Substitutions in a minibinder against a Bet v I/Major latex protein

The target is a Bet v I/Major latex protein domain-containing protein from Marchantiales.

Target sequence: MPVFTHEMELGISGARYWASVKDHTAVFPKILPEEIASMRFIQGAGELGSVRITKFGPAPEGSYVKEKLVGLQPQKLCVTWAEIEGGHLTQGFSKWIFASQVVAIDDTKCKLKFTIEYDGGDLDNNEGFIDETKEMLTRSFRLLEQYLKQNQAQVTATA

Starting minibinder: DEELRELAAQVRRDLRLINDYYRRRVAEARRAGDASLARFITLRFRFRLRMLAGTTREELRAIRRRAARR

Folding the sequences together gives this model.
């Protein structure tokens, strides 16, 4: 079964990152406002089996992905989202399952470990696409890190 | 036949919107000297084109299935 992994280090604690996971539907449109037009739950509110939809801007209505939360393991600080409609499934993939796990390093740092399980795609182009996906993950979650640092500092300053 | 013309027109509009937006964003990032942002925008552009191509293929298949039933 084809799978790839990618890791990045964040300059925030694992606990801080994990606490943010419930807010990702609100945060991602804020940190990528011209690329993510909206992100919301259409089933559930973040428990196992919840479904979220991401609509991409400036794209018309046809550019979206629906994802189902198929894994929620708080003891491992791991969430797993399976694409169920749109997204990579419109690009020749028959499966695209994204897991993220937080690994604590110390009180100020953590590591995110991403695991993508997939099937299909374009065999001649998958290696380049995988590299671009890893780069997109790093850049997207670096923006999330920046947002979390700014909001942590803001809360500290007002207390 | 009518459905095919409508799909083609829709795809042309979507391509213009996506192309104009991402080319503007890349040019802005390059003028600001931000090569990292320019690269990120380029990756987003490629992803959006792949999504449009995939959605178009699915709609085309649906049109052909309807025509074959006639």
């Amino acid at each position: 079964m084809p799978v790839f992994t990618h890791e990045m280090e964040l300059g925030i604690s694992g606990a801080r990152y994990w606490a943010s996971v419930k807010d990702h539907t609100a945060v991602f449109p804020k940190i990528l406002p011209e690329e993510i037009a909206s992100m919301r739950f259409i089933q559930g509110a973040g428990e196992l089996g919840s479904v979220r939809i991401t609509k991409f801007g400036p794209a018309p209505e046809g550019s979206y992905v629906k994802e189902k939360l198929v894994g929620l393991q708080p003891q491992k600080l791991c969430v797993t989202w399976a694409e169920i409609e749109g997204g990579h499934l419109t690009q020749g993939f028959s499966k695209w399952i994204f897991a993220s796990q937080v690994v604590a390093i110390d009180d100020t740092k953590c590591k995110l470990k991403f695991t993508i399980e997939y099937d299909g795609g374009d065999l001649d182009n998958n290696e380049g696409f995988i590299d671009e996906t890893k780069e997109m993950l790093t850049r997207s979650f670096r923006l999330l890190e920046q947002y979390l640092k700014q909001n942590q500092a803001q809360v500290t300053a007002t207390a | 036949d009518e459905e095919l013309r409508e799909l083609a027109a829709q795809v042309r509009r979507d391509l213009r919107l996506i192309n104009d937006y991402y080319r503007r964003r890349v040019a802005e990032a390059r003028r600001a000297g931000d090569a990292s942002l320019a690269r990120f925008i380029t990756l987003r552009f490629r992803f959006r084109l792949r999504m449009l191509a995939g959605t178009t293929r699915e709609e085309l298949r649906a049109i052909r299935r309807r025509a074959a039933r006639r």

All structures and outcomes here come from computation, and none has been measured.

The first trial changes binder Met51 to Thr and Gly54 to Leu, both in the second helix. The variant is predicted to perform worse than the reference, the best design so far, which here is the starting one. Met51 lies against target Phe56, Ser63 and Tyr64, and the shorter threonine trades that packing for a hydrogen bond to target Gln91. Leu54 also reaches Gln91, but the gains may not repay the loss of methionine's nonpolar surface.

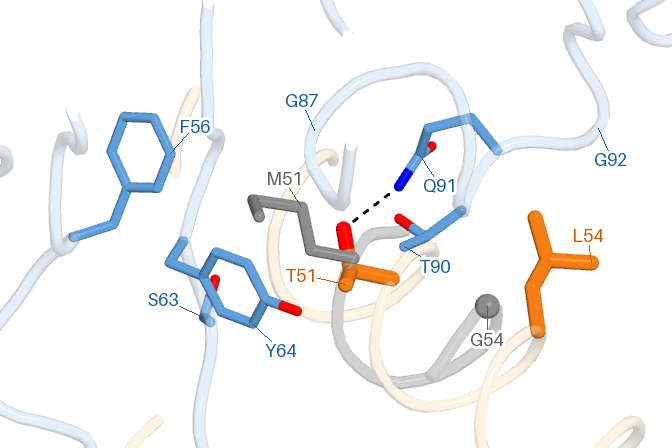
Met51 to Thr and Gly54 to Leu near target Phe56, Ser63, Tyr64 and Gln91, with old side chains gray, new ones orange and target residues blue. Only one of the repeated predictions is pictured each time, with dashes for its possible hydrogen bonds; some don't hold up in repeat predictions, and the text doesn't count them.

For binder Met51 to Gln with Thr55 to Ser, the predicted outcome is a loss of affinity. Glutamine is about as long as methionine but polar, and it exchanges the same packing for a hydrogen bond to target Ser63. Position 55 only grazes the target either way. Together with the threonine result, this suggests that position 51 prefers a nonpolar side chain.

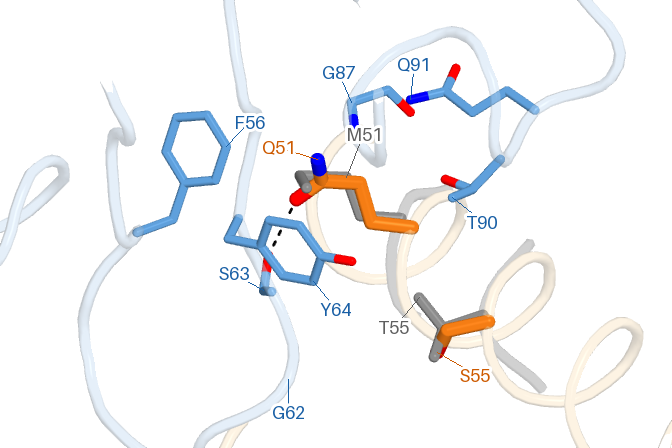
Met51 to Gln and Thr55 to Ser, with target Phe56, Ser63, Tyr64 and Thr90.

With binder Tyr21 to Lys and Phe47 to Thr, the modelled hold on the target is about the same, and the reference stays. In the first helix, Lys21 keeps tyrosine's hydrogen bond to the backbone of target Glu34 but loses the side-chain bond and the packing on Glu34 and Pro58. Thr47 gives up contact with target Phe56 and His88. Lysine's charge may compensate beside the acidic loop, or Phe47 may contribute less than its size suggests.

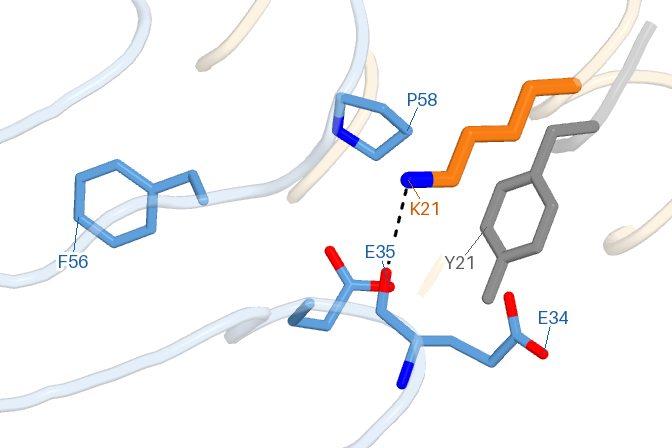
Tyr21 to Lys, with target Glu34, Glu35, Phe56 and Pro58.

Next come binder Arg44 to Trp and Arg57 to Pro, both in the second helix, and this variant is predicted to outperform the reference. Arg44 rests against target Glu35 and Met136. Tryptophan keeps both and extends to Phe56, its broad ring plausibly suiting the nonpolar surface of Phe56 and Met136. Pro57 makes no lasting contact where arginine brushed target Thr90 and Gln91. The contacts point to tryptophan, though it is not tested alone. Both substitutions enter the new reference.

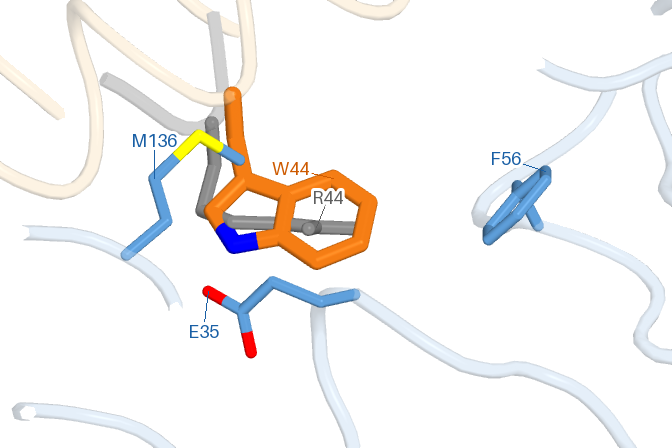
Arg44 to Trp, with target Glu35, Phe56 and Met136.

Changing binder Arg24 to His and Pro57 back to Arg gives a predicted gain of affinity. Neither residue at 24, in the first helix, contacts the target steadily in these models, and Arg57 only skims target Thr90, so direct contacts explain little. Removing proline may steady the second helix. Elsewhere, binder Tyr21 recovers contacts with target Glu34, and binder Leu37 meets target Arg139. This variant becomes the reference.

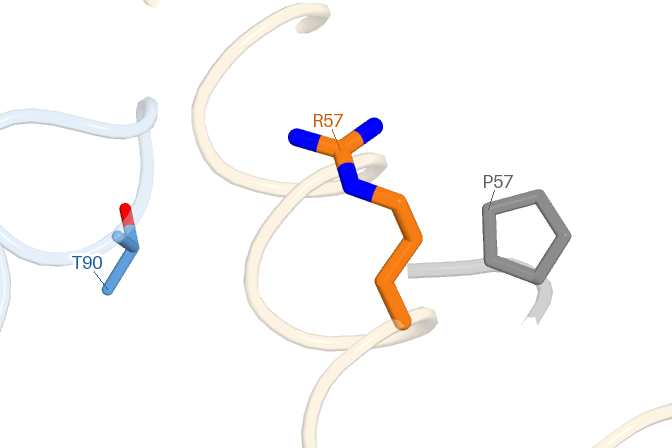
Pro57 to Arg near target Thr90, with the old binder laid onto the new pose.

With binder Phe47 to Ser and Gly54 to Leu, the computed hold is stronger. Serine abandons phenylalanine's contacts with target Phe56, His88 and Gln91, while Leu54 settles against Gln91 and probably favors the helix more than glycine does. Binder Leu17 and Ile18 now reach target Ala59, and the hydrogen bonding of binder Tyr21 moves from target Glu34 to Glu35. Removing the ring may let the binder seat differently. Leu54 also appeared in the weaker Thr51 variant, so its value may depend on its neighbors. Both substitutions are carried forward, joining His24 and Trp44 in the reference.

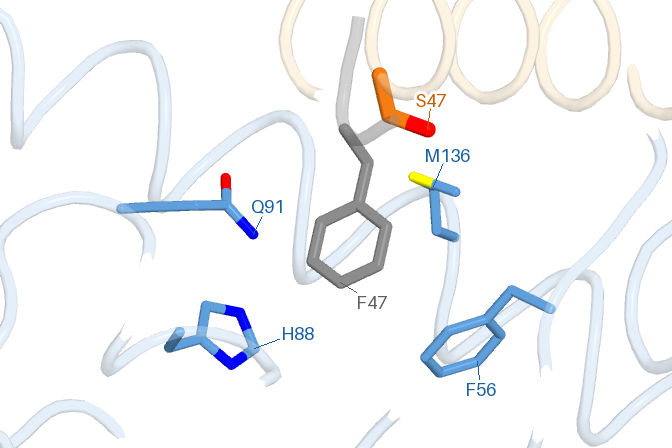
Phe47 to Ser, with target Phe56, His88, Gln91 and Met136.

The variant with binder Tyr21 to Leu and Arg25 to Asn is predicted to perform far worse than the reference. No reliable complex emerges, so we can only consider what is removed. Tyr21 lies across target Glu34, Glu35 and Pro58 and hydrogen bonds to Glu35, while Arg25 forms a salt bridge with Glu35. Leucine has no polar group and asparagine no charge, which probably leaves this acidic loop poorly partnered.

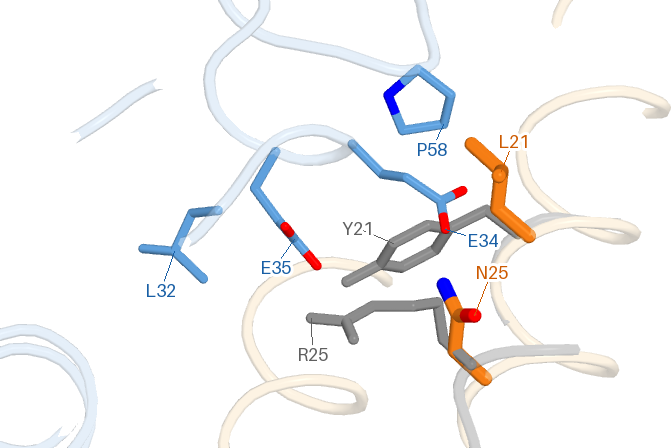
Tyr21 to Leu and Arg25 to Asn, laid onto the earlier design's pose, with target Glu34, Glu35 and Pro58.

For binder Leu43 to Gly and Leu52 to Ala, the prediction is a large loss of affinity, with no dependable placement of the binder. In the reference, Leu43 fits against Glu132, Glu135 and Met136 on a target helix, and Leu52 covers target Pro60. Trimming both removes nonpolar surface at separate sites, and glycine may also loosen the second helix.

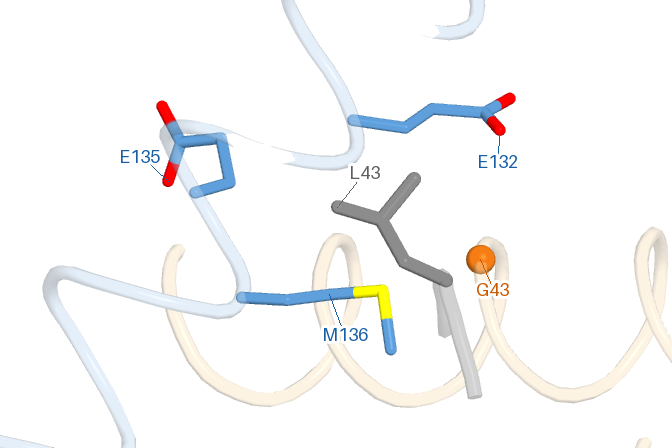
Leu43 to Gly, with target Glu132, Glu135 and Met136.

With binder Arg25 to Gln and Leu43 to Tyr, the modelled hold is weaker. Gln25 loses the salt bridge to target Glu35 and scarcely reaches Glu34. Tyr43 finds room against target Glu132, Thr133 and Met136 and hydrogen bonds to His88, but no longer lies on Glu135. Binder His24, which contacts target Glu34 in the current reference, lets go as well. A looser grip on the acidic loop is a likely cost, though the larger ring may share the blame.

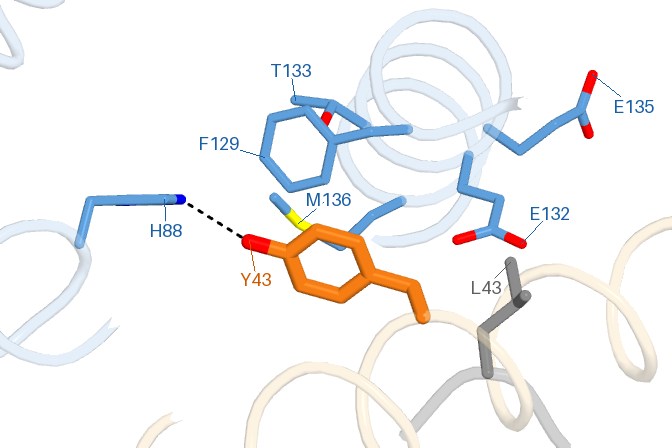
Leu43 to Tyr, with target His88, Glu132, Thr133, Glu135 and Met136.

Binder Ser36 to Gln with Arg46 to Ile is predicted to fare far worse than the reference, and the docking becomes uncertain. Ser36, at the start of the second helix, makes only slight contact with target Arg139, whereas Arg46 forms a salt bridge with target Glu132. Isoleucine cannot replace that pairing, which is the more obvious loss, although serine may also help to start the helix.

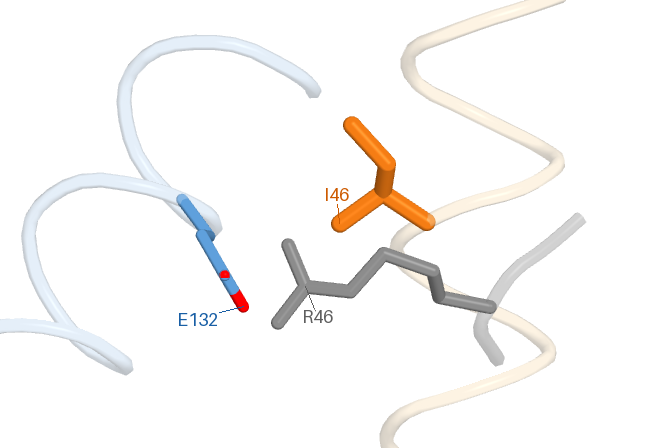
Arg46 to Ile, with target Glu132.

For binder Ile18 to Leu and Trp44 to Val, the computed result is a steep fall in affinity. Valine retains contact with target Glu35 but loses Phe56, Met136 and the hydrogen bond that tryptophan makes in the reference to the backbone of target Gly57. The binder shifts, with Leu18 meeting target Pro60 in place of Ala59 and binder Arg39 coming close to the like charge of target Arg139. Valine seems too small to span the site.

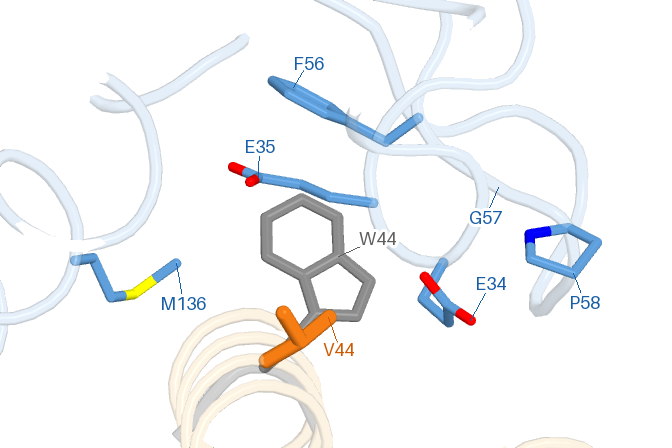
Trp44 to Val, with target Glu35, Phe56, Gly57 and Met136.

With binder Leu37 to Ala and Leu52 to Phe, the predicted hold is much weaker. Leu37 lies along target Arg139, which alanine hardly reaches. Phe52, despite its size, fails to keep leucine's contact with target Pro60, and binder Asp14 and Leu17 lose their packing on the same loop. Shape may matter as much as nonpolar character beside that proline.

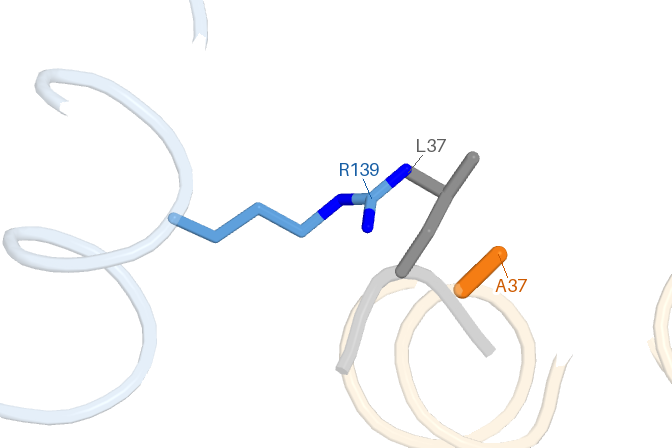
Leu37 to Ala, with target Arg139.

The variant with binder Leu17 to Phe and Trp44 to Tyr is predicted to fall far below the reference, and it has no trustworthy pose. Leu17 sits against target Ala59, where a ring may crowd the loop. Tyrosine keeps position 44 aromatic, but it is smaller than tryptophan and places its hydrogen bond donor differently, so it may be unable to cover target Phe56 and Met136 while reaching Gly57.

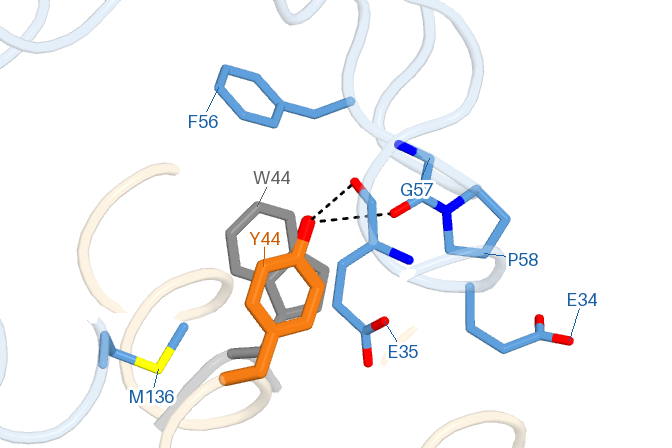
Trp44 to Tyr, with target Glu35, Phe56, Gly57 and Met136.

For binder Leu37 to Met and Phe40 to Met, the prediction is a large loss of affinity, without a convincing complex. In the reference, Phe40 nestles among target Leu32, Glu35, Met136 and Arg139, with Leu37 also against Arg139. Both replacements are nonpolar, but flexible methionines may fill this surface less well than a flat ring and a branched chain.

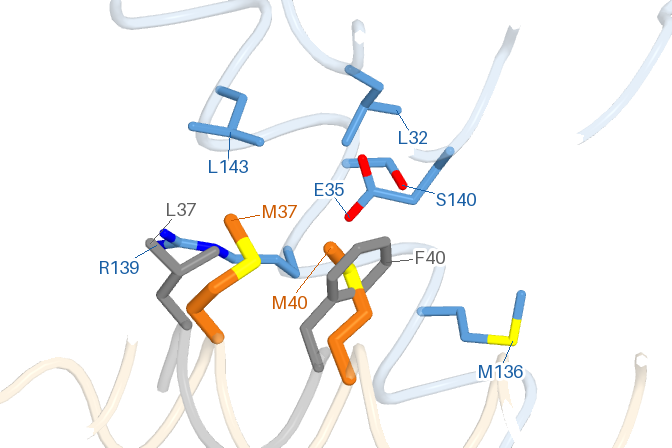
Leu37 to Met and Phe40 to Met, with target Leu32, Glu35, Met136 and Arg139.

With binder Tyr21 to Phe and Arg25 to Asp, the computed hold is far weaker and the binder's position is unresolved. Phenylalanine lacks the hydroxyl for bonding to target Glu35, and aspartate puts a negative charge where arginine paired with that glutamate. Repulsion from target Glu34 and Glu35 is a likely contributor, so this says little about the hydroxyl alone.

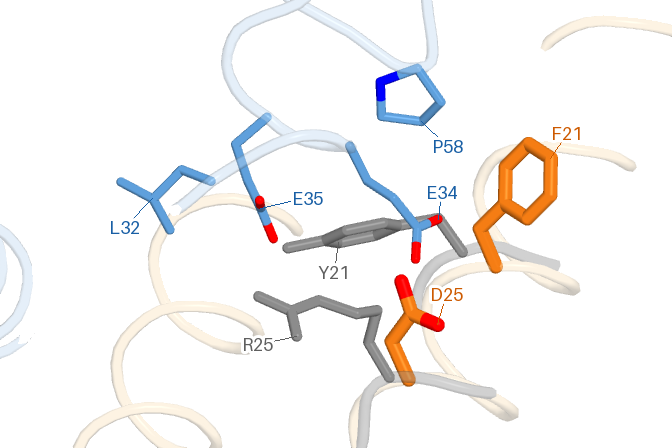
Tyr21 to Phe and Arg25 to Asp, laid onto the earlier design's pose, with target Glu34, Glu35 and Pro58.

Binder Asp14 to Ile with Leu52 to Tyr is predicted to perform much worse than the reference, and no reliable pose is found. Asp14, in the first helix, rests on target Ala59 and Pro60, while Leu52 meets Pro60 from the second. Bulkier residues on both helices may leave this loop too little room, although the alanine variant suggests that shrinking position 52 is no remedy.

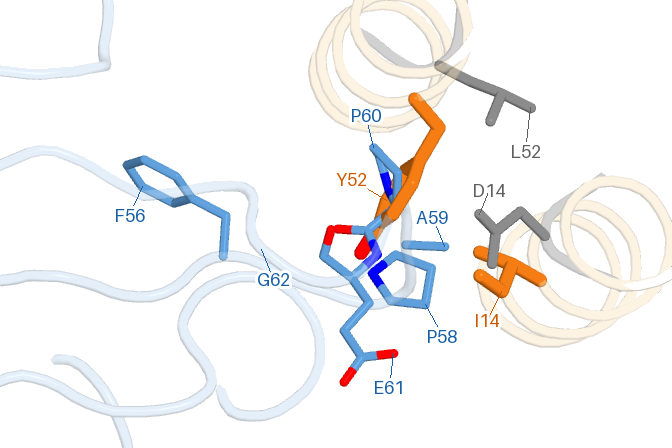
Asp14 to Ile and Leu52 to Tyr, laid onto the earlier design's pose, with target Ala59, Pro60 and Glu61.

For binder Asp14 to Phe and Leu43 to Met, predicted affinity drops sharply and the complex is poorly defined. A ring at 14 could obstruct target Ala59 and Pro60. Methionine is a mild change at 43, but may not reproduce leucine's fit against target Glu132, Glu135 and Met136. The two effects cannot be separated.

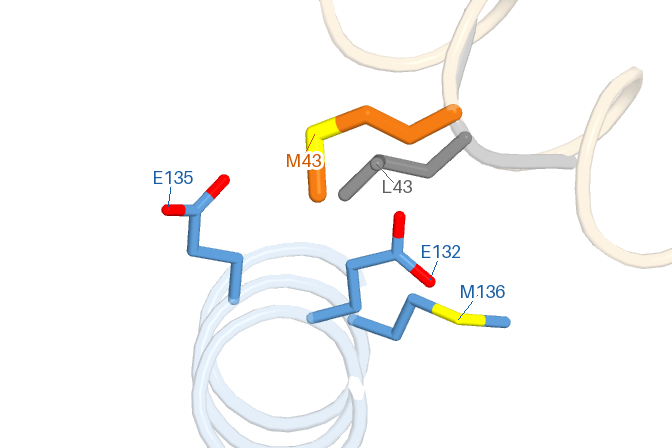
Leu43 to Met, with target Glu132, Glu135 and Met136.

With binder Trp44 to Tyr and Met51 to Trp, the modelled hold is much weaker, and the binder finds no dependable seat. In the reference, Met51 now lies against target Pro60 and Gln91, where a rigid indole may be too bulky. Tyr44 also featured in an earlier large loss, so it could account for this one without any help from Trp51.

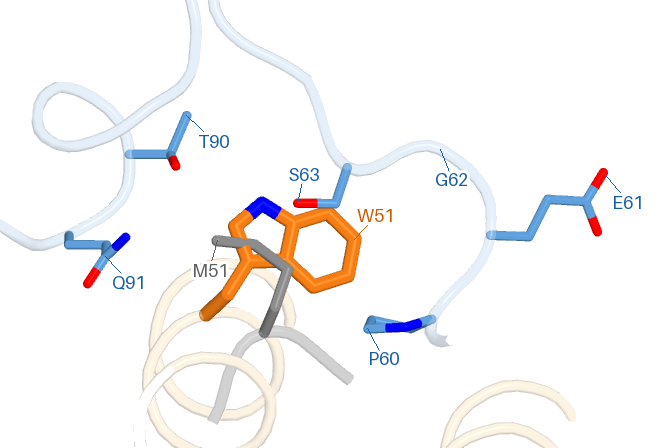
Met51 to Trp, with target Pro60, Ser63, Thr90 and Gln91.

The variant with binder Ser36 to Trp and Trp44 to Asn is predicted to do far worse than the reference, again without a credible pose. Asparagine can donate a hydrogen bond but offers little surface to target Phe56 and Met136. Tryptophan at 36 adds bulk beside target Arg139, too far along the helix to stand in for the missing ring.

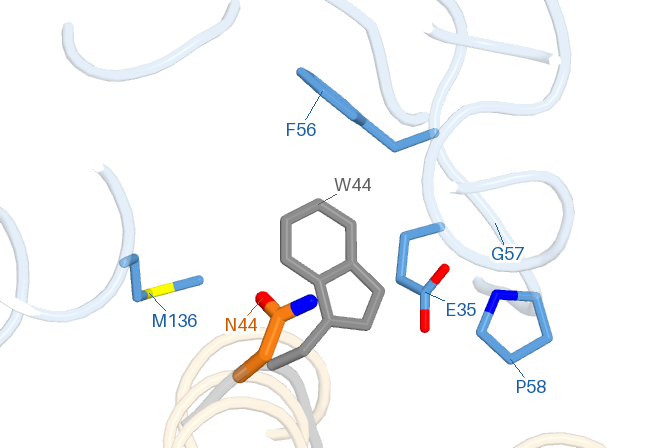
Trp44 to Asn, laid onto the earlier design's pose, with target Glu35, Phe56, Gly57 and Met136.

The best design overall comes from the sixth trial and carries Arg24 to His, Arg44 to Trp, Phe47 to Ser and Gly54 to Leu. It is predicted to bind far better than the start, and its interface is modelled with confidence.

Final sequence: DEELRELAAQVRRDLRLINDYYRHRVAEARRAGDASLARFITLWFRSRLRMLALTTREELRAIRRRAARR

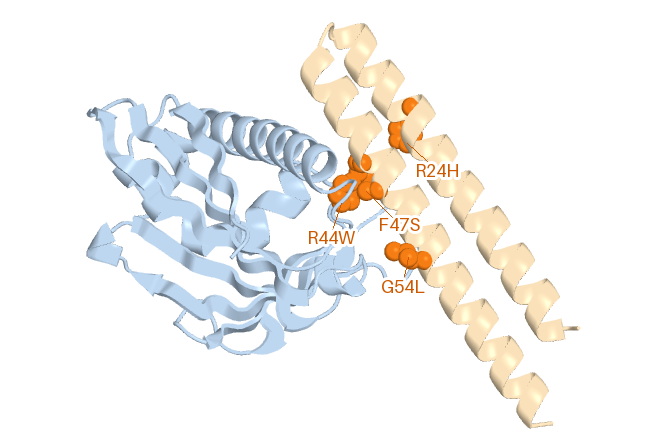
The whole final complex, with the target pale blue, the binder pale orange and side chains that differ from the start as orange spheres.

Because substitutions come in pairs, preferences at single positions remain inferences. The predictions favor a nonpolar center on the binder's second helix, with Phe40, Leu43 and Trp44 gathered around target Met136 and the tryptophan also reaching Phe56 and the Gly57 backbone. Around it they favor partners for the target's charges: binder Tyr21, His24 and Arg25 at Glu34 and Glu35, Arg46 at Glu132, and Leu37 along Arg139. Binder Arg39 and Asp34 also pair with target Glu135 and Arg139, respectively, though neither is varied.

At the target's Ala59 and Pro60 loop, the predictions favor the modest side chains of binder Asp14, Leu17, Ile18, Met51 and Leu52, with Leu54 against nearby Gln91 and a small residue acceptable at 47. They argue against smaller replacements for Trp44, loss of positive charge at 25 or 46, polar residues at 51, trimming the interface leucines, and adding aromatic bulk around that loop.